# An antibody Fv against the strand surface of a single-stranded DNA-binding protein

The surface this antibody covers is a patch of β-strands and adjoining loops, where acidic, basic and aromatic side chains lie close together. It belongs to a single-stranded DNA-binding protein from Chloroflexota. Nothing here rests on an affinity experiment: the structures and the outcomes are all computed predictions.

Target sequence: MVSLNKLMLIGNVGTDPDMRYTPNGKAVTTFRLAVTRRFNGPDGEKQDDTEWFTAVTWNALAEQCSQWLTKGRRVFVEGRIKSNSWTGADGVTRFSNEIIASRVLFLDRGENQSNGGERQPVAAQASPDSQESSPSQGSEEDLPW

Starting Fv: VH: QVQLQESGPGLVKPSETLSLTCTVSGFDIDWFYWHWVRQAPGKGLEWLGVITYNGETYYNTPFTSRLTISVDTSKNQFSLKLSSVTAADTAVYYCARDRQGYFSHWGQGTLVTVSS VL: EIVLTQSPDFQSVTPKEKVTITCRASQSVYNFLHWYQQKPDQSPKLLIKHASTLESGIPSRFSGSGSGTDFTLTINSLEAEDAATYYCQQGFGGKATFGQGTKLEIK

The predicted pose of the binder on its target:
């Protein structure tokens, strides 16, 4: 039996990343991602619709994201979607859209290259519209839990 | 610039509830973890508990029956309530921001004295 | 319930000397061990995060090492301003525990 659970997002990092370690010592980094579309409202005026996701990254990807991401950076995130809900102490049920990331690409020019980390994993130019136009789908889902 | 400031009564009577508020500026409290830590005079730091950006709370074991931590995102504040206080609860109370498991920012602390 | 035990509880030190403070955890905290400096009537100040990473703005004479259960804070060439109480803290799993503290005084 074959199933598909794939989500691809381009948006801006809305929070500084929060890196934690699980009891097993595995690194996990989370951050919020704002994905905005512009459309015409009922009044004919341009309006923005922003959807928020919580990106979850594991292990080496988590360490890279913790090191390189800051609020405001523009990224491509690829992974699987997982919906969560919880009820707080106030009795209110809250929902979150999570993407369990297998790949994160930085789409803006980071800071100076002298920061000493690994090079930014950009598959395309600094230009935000430069991406694979080929049919190659390239995405691998293994390992990032 | 992130700043945290504790506020509340400096004197609380035994058996009553100690109530403090931490006001956060320069950062929205809907992200990272937010802690309360106290220090009795001449003693070391004692962790009380935490509230996460998801509203989850974890309390240090001795306080689980008496401690409540809550958040008000509209005011960018989080609060502490400690019920049934005794003289042993006299301490300086700090609020702190937990980023990546360490406390990146602390309030200046407020002394709360439990006395009749 | 992770217990952190610091050693020594107190140390009187001559300026320019090397100071070593240890922190032992009752179980592995991996590298989730952090160090703070607290001067009288002040809030704690972060020095070292994740065992060995120096916080921005902290003098390079401070360093940290260790992993698992045994951790060390080192002050190379002690300055008079380093007289303070030092705490280790574990942040494992979103909770926290502090060591009992180590007070440093300058001779």
């Amino acid at each position: 039996m074959v199933s598909l659970n794939k989500l691809m997002l381009i948006g801006n990092v809305g929070t500084d990343p929060d890196m934690r370690y699980t009891p097993n010592g595995k690194a996990v980094t989370t951050f919020r991602l704002a994905v905005t579309r512009r459309f015409n409202g009922p009044d004919g005026e341009k309006q923005d619709d922003t959807e928020w996701f919580t990106a979850v990254t594991w292990n080496a990807l988590a360490e890279q994201c913790s090191q390189w991401l800051t609020k405001g950076r523009r990224v491509f995130v690829e992974g699987r979607i997982k919906s969560n809900s919880w009820t707080g102490a106030d009795g209110v049920t809250r929902f979150s859209n999570e993407i369990i990331a297998s790949r994160v690409l930085f789409l803006d020019r980071g800071e100076n290259q002298s920061n000493g980390g690994e090079r930014q994993p950009v598959a395309a130019q600094a230009s935000p519209d430069s991406q694979e136009s080929s049919p190659s789908q390239g995405s691998e889902e293994d390992l990032p839990w | 610039q992130v700043q945290l400031q504790e506020s509340g009564p400096g004197l609380v009577k035994p058996s009553e509830t100690l109530s403090l508020t931490c006001t956060v500026s320069g950062f929205d409290i809907d992200w990272f973890y937010w802690h309360w830590v106290r220090q009795a005079p001449g003693k070391g730091l004692e962790w009380l508990g935490v509230i996460t950006y998801n509203g989850e709370t974890y309390y240090n074991t001795p306080f689980t029956s008496r401690l409540t931590i809550s958040v008000d995102t509209s005011k960018n504040q989080f609060s502490l309530k400690l019920s049934s206080v005794t003289a042993a609860d006299t301490a300086v109370y700090y609020c702190a921001r937990d980023r990546q498991g360490y406390f990146s920012h602390w309030g200046q602390g407020t002394l709360v004295t439990v006395s009749s | 319930e992770i217990v952190l035990t610091q050693s020594p509880d107190f140390q009187s030190v001559t300026p320019k000397e090397k100071v070593t403070i240890t922190c032992r955890a009752s179980q592995s905290v991996y590298n989730f061990l952090h160090w703070y400096q607290q001067k009288p009537d002040q809030s704690p100040k972060l020095l070292i995060k994740h065992a060995s990473t120096l916080e921005s703005g902290i003098p390079s004479r401070f360093s940290g090492s260790g992993s698992g259960t045994d951790f060390t804070l080192t002050i190379n060439s002690l300055e008079a301003e380093d007289a303070a109480t030092y705490y280790c803290q574990q942040g494992f799993g979103g909770k926290a525990t502090f060591g009992q503290g180590t007070k440093l005084e300058i001779k």

Residues are numbered sequentially along each chain, not by an antibody numbering scheme. In the starting model, heavy-chain W31 lies across the target around T30 and R32, CDR-H3 follows the target strand from D18 to R20, and light-chain aromatics meet target Y21, P23 and G25. Each mutant is made from the best design so far and compared with it.

## CDR-H1 and the light-chain loops

The first mutant combines heavy-chain W31→H with light-chain F92→W, and predicted binding is greatly reduced. Heavy-chain W31 rests against target T15, D18, T30, F31 and R32 and hydrogen-bonds to the backbone of D16, while light-chain F92 sits on target P23. Histidine offers less surface than tryptophan, and the larger light-chain ring may not fit. The mutant has no reliable pose, however, and the two effects cannot be separated. Neither substitution is kept.

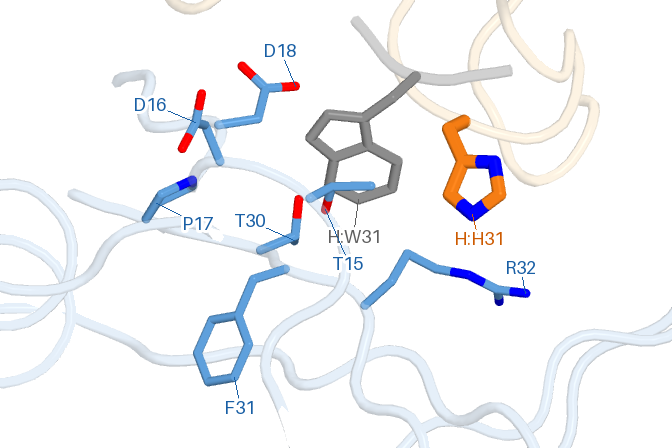
Heavy-chain W31→H, with the old side chain in gray, the new one in orange, and target residues including D16, T30 and R32 in blue. Dashes in these pictures mark polar contacts in a single prediction; a bond that most other predictions lack is treated as absent in the text.

Heavy-chain Y33→Q together with light-chain Y30→V underperforms badly in silico. The heavy-chain tyrosine lies against target R20 and the light-chain one against target G25; with both replaced, the model cannot settle on a complex. Aromatic rings make good partners for arginine, so uncovering R20 is a plausible cost, though either substitution could be responsible.

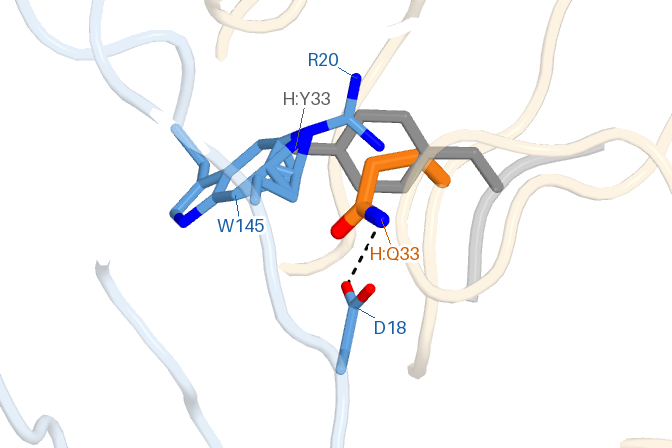
Heavy-chain Y33→Q beside target D18, R20 and W145.

Light-chain G94→M, in CDR-L3, is strongly disfavored by the calculation. The glycine has no consistent contact with the target and the mutant cannot be placed reliably, so contacts do not explain the result. The loop may need a backbone shape that glycine adopts easily, or it may lack room for a side chain.

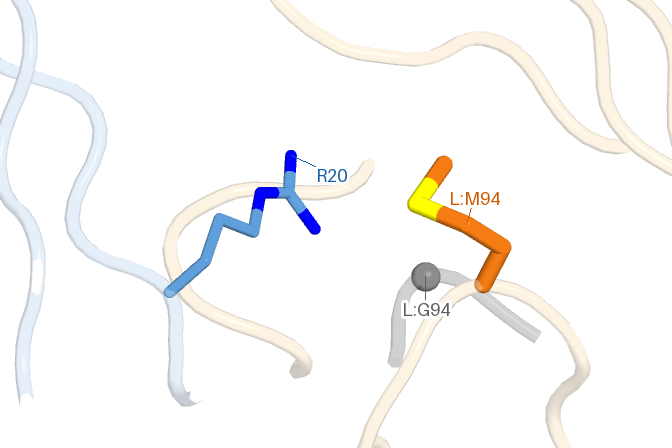
Light-chain G94→M, laid onto the earlier design's pose, near target R20.

## The heavy-chain loops over the target strands

Heavy-chain D98→L is expected to reduce affinity sharply. This CDR-H3 aspartate forms a salt bridge with target R20 and also hydrogen-bonds to it through its own backbone. Leucine is similar in shape but uncharged, and it yields no dependable pose. Because this substitution comes alone, it suggests that pairing the arginine's charge matters.

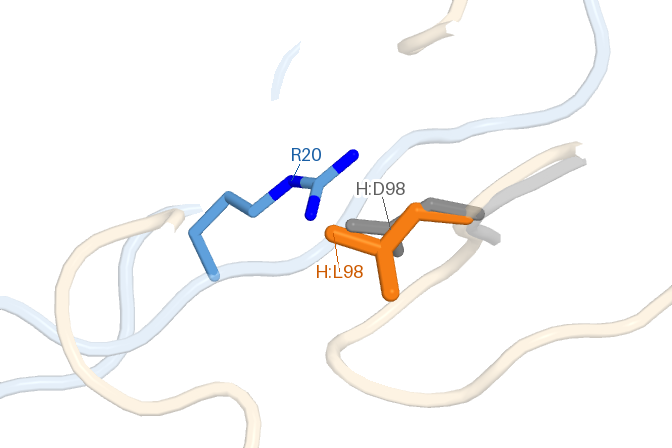
Heavy-chain D98→L, superimposed on the earlier design's pose, with target R20.

With heavy-chain Y53→W, in CDR-H2, predicted binding is essentially unchanged. The tyrosine only grazes target D18, T30 and R32, whereas the tryptophan settles against target T54 in a shifted pose. The site appears to accept a larger ring without profiting from it, and the tyrosine stays.

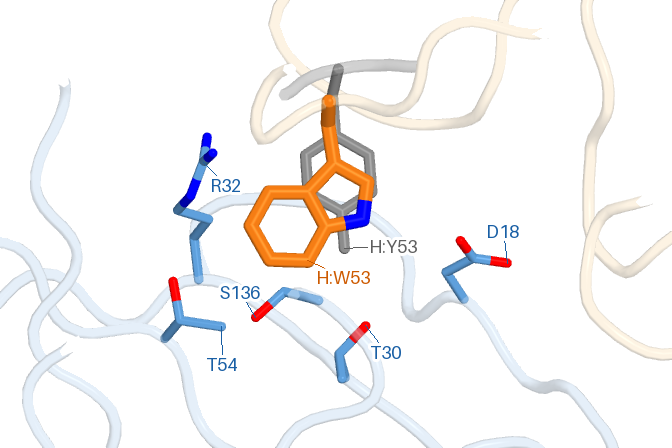
Heavy-chain Y53→W among target D18, T30, R32 and T54.

A mutant carrying heavy-chain W31→S and light-chain G93→D is far less likely to bind, by the model. Serine is too small to reproduce the tryptophan's broad packing, and aspartate adds charge where the glycine just brushes target Y21. No convincing complex emerges, and the loss cannot be assigned to either substitution alone.

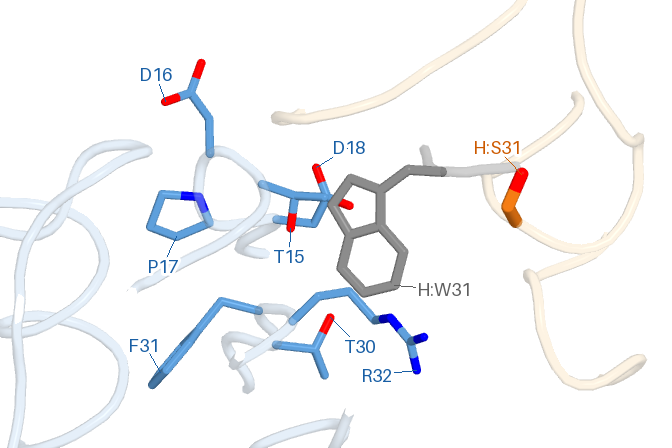
Heavy-chain W31→S with target T15 to D18 and T30 to R32.

Heavy-chain W31→L, made on its own, also greatly reduces predicted binding. The tryptophan's contacts across two target segments give way to an uncertain pose. Hydrophobicity alone therefore seems insufficient: leucine lacks both the wide, flat indole ring and its hydrogen-bond donor. This reading also fits the histidine and serine mutants, since neither side chain covers as much surface as tryptophan.

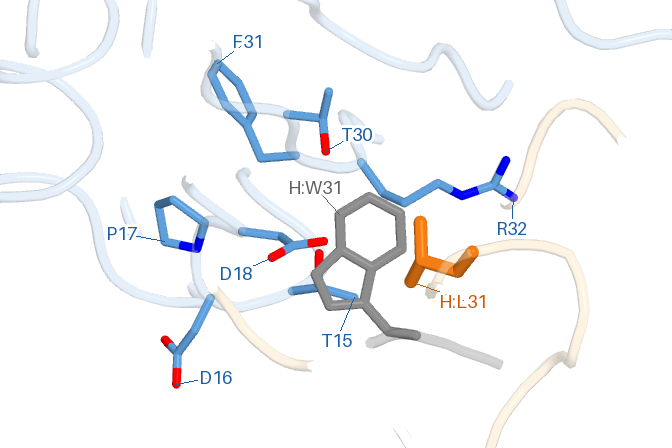
Heavy-chain W31→L with target residues including D16, D18, F31 and R32.

Heavy-chain Q100→W, in CDR-H3, underperforms in silico, plainly though less severely. The glutamine fits against target D18 and M19, hydrogen-bonding to D18 through its backbone and to target S66 through its side chain. The tryptophan mutant has no trustworthy pose, perhaps because a rigid, bulky ring suits this partly polar site poorly. The starting Fv remains the best design so far.

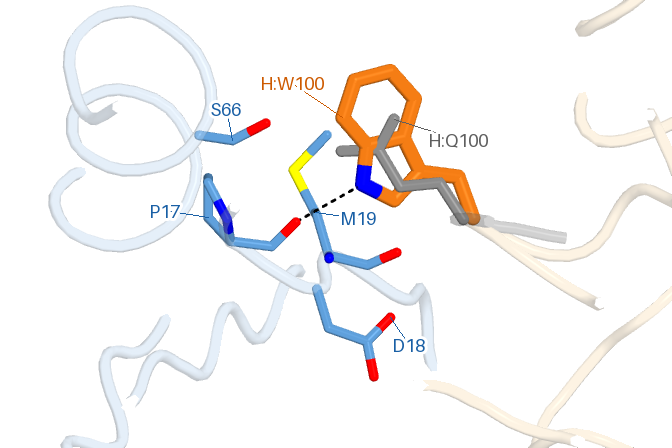
Heavy-chain Q100→W near target P17, D18, M19 and S66.

## CDR-H3 and CDR-L1 along target P17 to Y21

Heavy-chain G101→Q comes with light-chain F32→Y, and predicted binding is improved. Where the glycine hardly reaches target R20, the glutamine lies against it, and the light-chain ring keeps its contact with target Y21. Nearby, heavy-chain R99 gains a hydrogen bond to the backbone of target P17. Fuller coverage of the strand may explain the gain, but neither substitution can take the credit alone. Both are carried forward in the new best design so far.

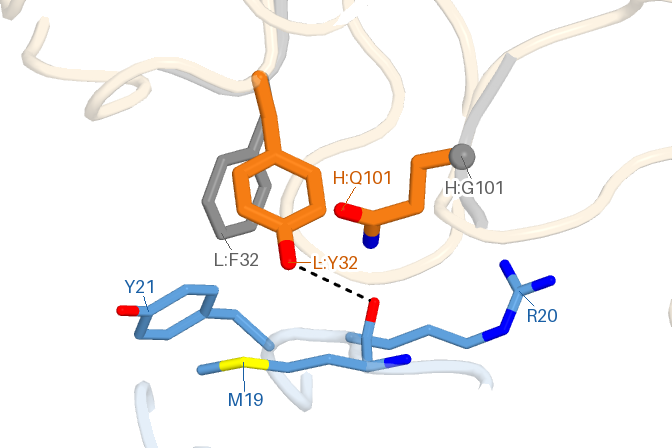
Light-chain F32→Y and heavy-chain G101→Q, with the old binder laid onto the new pose, beside target M19, R20 and Y21.

On that background, heavy-chain Q100→K leaves predicted affinity about the same and is not adopted. The glutamine's contact is now just its backbone hydrogen bond to target D18, which lysine preserves. A main-chain bond can survive a change of side chain as long as the loop holds its shape.

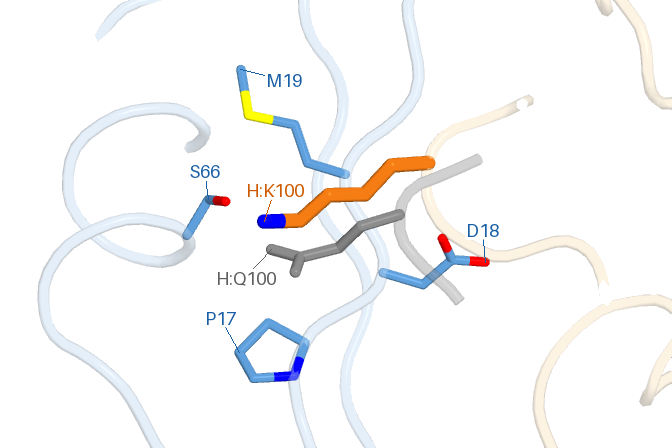
Heavy-chain Q100→K with target P17, D18, M19 and S66.

The calculation is similarly indifferent to heavy-chain Q100→R. Arginine keeps the backbone bond to target D18 and adds a hydrogen bond to target S66, a reminder that an extra contact need not bring a gain. Taken with the tryptophan mutant, this suggests that the position accepts flexible, polar side chains more readily than a large ring. Glutamine is retained.

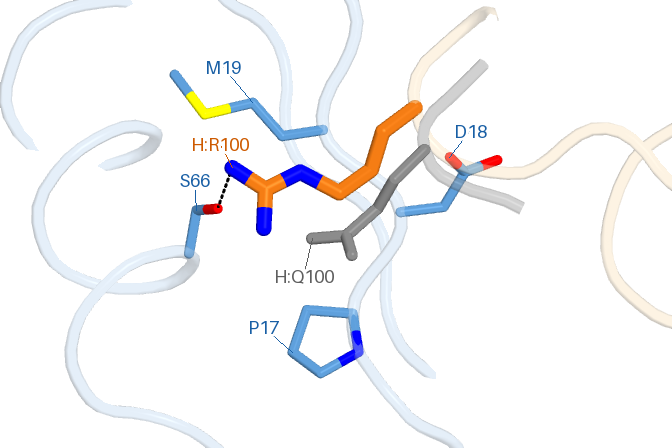
Heavy-chain Q100→R alongside target P17, D18, M19 and S66.

Heavy-chain R99→Y is expected to enhance affinity by a large margin. Both residues hydrogen-bond to the backbone of target P17, but the arginine leans on target D16 and the tyrosine on target D18. Light-chain Y32 also gains packing against target M19. Although arginine might look like the natural partner for an acidic patch, the stiffer ring may seat the loop better along the strand. This mutant becomes the best design so far.

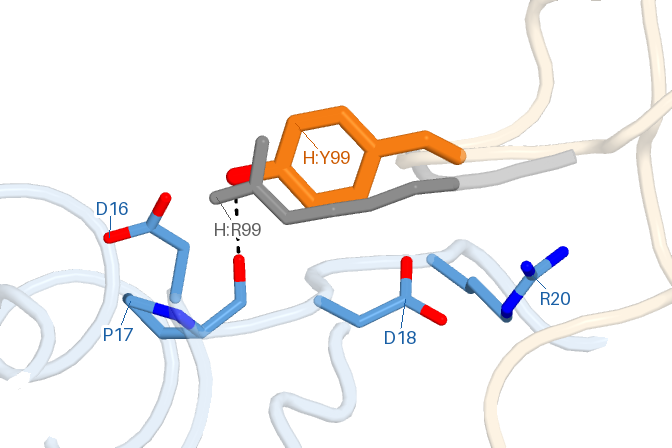
Heavy-chain R99→Y with target D16, P17, D18 and R20.

## The CDR-H2 and CDR-L1 flanks

Pairing heavy-chain Y53→N with light-chain Y30→L is heavily disfavored by the calculation. In the best design so far, heavy-chain Y53 rests on target T54, whereas asparagine only skims target R32 and W86. The light-chain leucine keeps the tyrosine's contact with target Y21. Elsewhere, heavy-chain F32 loses its packing against target D18, heavy-chain D98 its backbone bond to target R20, and light-chain Y32 its bond to the backbone of target M19. A ring at heavy-chain position 53 may brace the interface, which would fit the tolerated tryptophan, but this pair does not isolate it. Both substitutions are dropped.

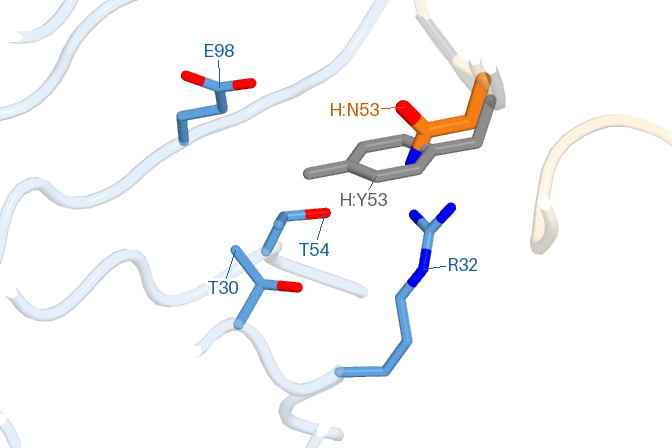
Heavy-chain Y53→N near target T30, R32, T54 and E98.

Light-chain Y30→K outperforms the best design so far in silico and is carried forward. The tyrosine contacts target Y21, while the lysine, in a shifted pose, reaches both Y21 and G25. Its long, flexible chain may follow this edge of the target better. Valine and leucine appear here only alongside heavy-chain substitutions, so their own effects remain unknown.

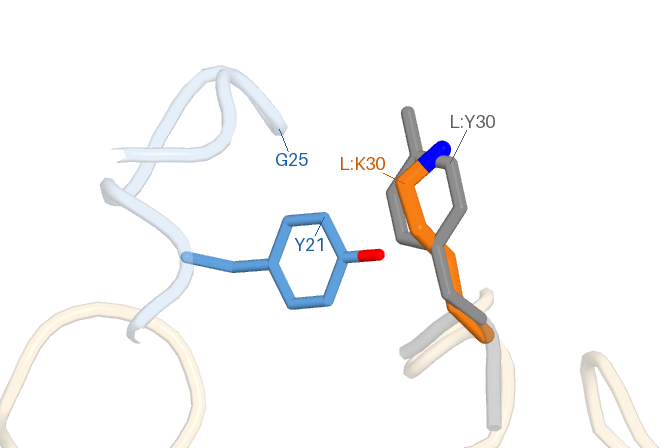
Light-chain Y30→K beside target Y21 and G25.

After heavy-chain T52→D, the Fv is about as likely to bind as before, by the model. Neither residue makes lasting contact with the target. The pose shifts and heavy-chain D98 loses its backbone bond to target R20, which suggests that this particular bond is dispensable. Threonine stays.

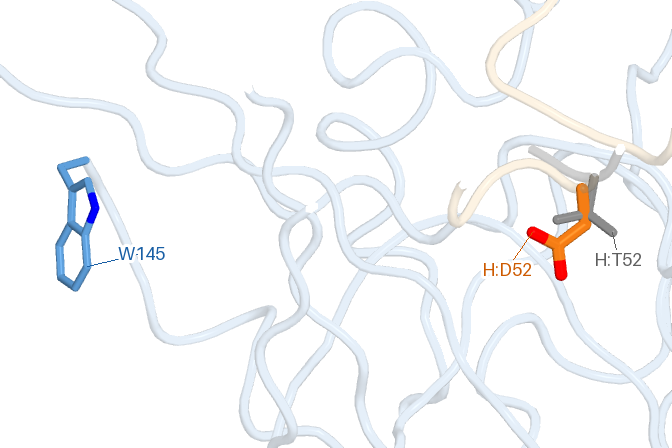
Heavy-chain T52→D with target W145.

Light-chain Y32→M makes no clear difference to predicted binding. Methionine stays against target Y21 but gives up the tyrosine's packing and hydrogen bond with target M19. Meanwhile, light-chain K30 trades its packing against target G25 for a hydrogen bond to that residue's backbone. These changes may offset one another, and the tyrosine is kept.

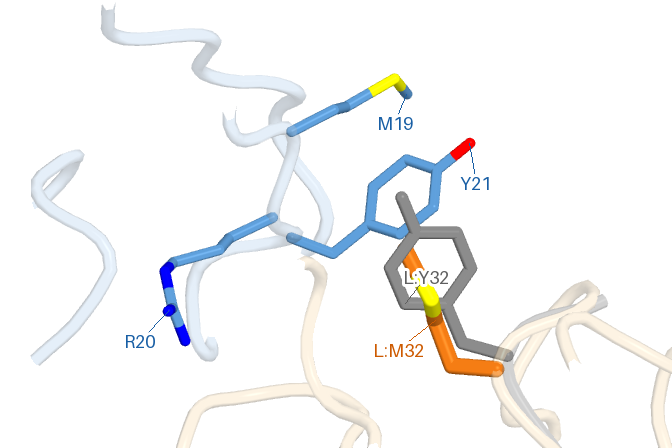
Light-chain Y32→M with target M19, R20 and Y21.

## The interface as a whole

The best design overall carries heavy-chain R99→Y and G101→Q with light-chain Y30→K and F32→Y. Its predicted binding is far better than that of the starting Fv, and its interface is modelled with confidence.

Final Fv: VH: QVQLQESGPGLVKPSETLSLTCTVSGFDIDWFYWHWVRQAPGKGLEWLGVITYNGETYYNTPFTSRLTISVDTSKNQFSLKLSSVTAADTAVYYCARDYQQYFSHWGQGTLVTVSS VL: EIVLTQSPDFQSVTPKEKVTITCRASQSVKNYLHWYQQKPDQSPKLLIKHASTLESGIPSRFSGSGSGTDFTLTINSLEAEDAATYYCQQGFGGKATFGQGTKLEIK

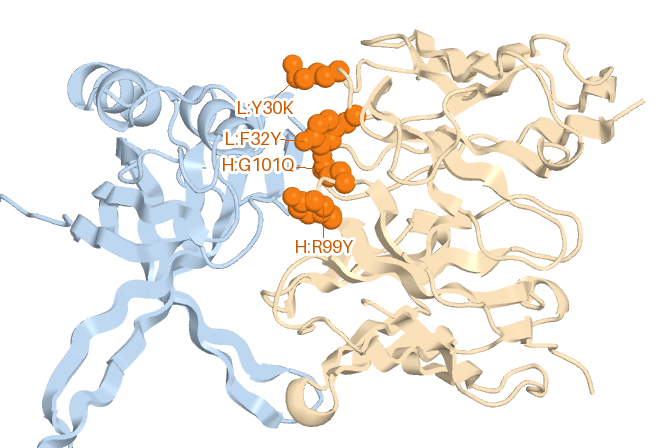
The whole final complex, with the target in pale blue, the binder in pale orange, and side chains that differ from the start as orange spheres.

The predictions favor a binder that holds two neighboring sites. One is the target surface formed by T15, T30, F31, R32 and T54, best covered by tryptophan among the residues tried at heavy-chain position 31. The other is target R20, whose charge is paired by heavy-chain D98 while heavy-chain Y33 and Q101 lie against it. Heavy-chain framework residues 71 to 73 also reach target W86, D90 and R94, though no mutant tests their contribution.

Along target P17 to Y21, the favored design hydrogen-bonds to exposed backbone. Tyrosine is preferred to arginine at heavy-chain position 99, and glutamine, lysine or arginine serves at heavy-chain position 100. Around target Y21, the model favors lysine at light-chain position 30 and accepts tyrosine or methionine at light-chain position 32. Heavy-chain position 53 takes either tyrosine or tryptophan.

The calculations argue against shrinking heavy-chain W31, replacing the charge of heavy-chain D98 with a hydrophobic group, putting a large ring at heavy-chain position 100, or adding bulk at light-chain G94. Removing the rings of heavy-chain Y33 and Y53 or altering light-chain F92 and G93 also looks risky, although that evidence comes only from paired substitutions.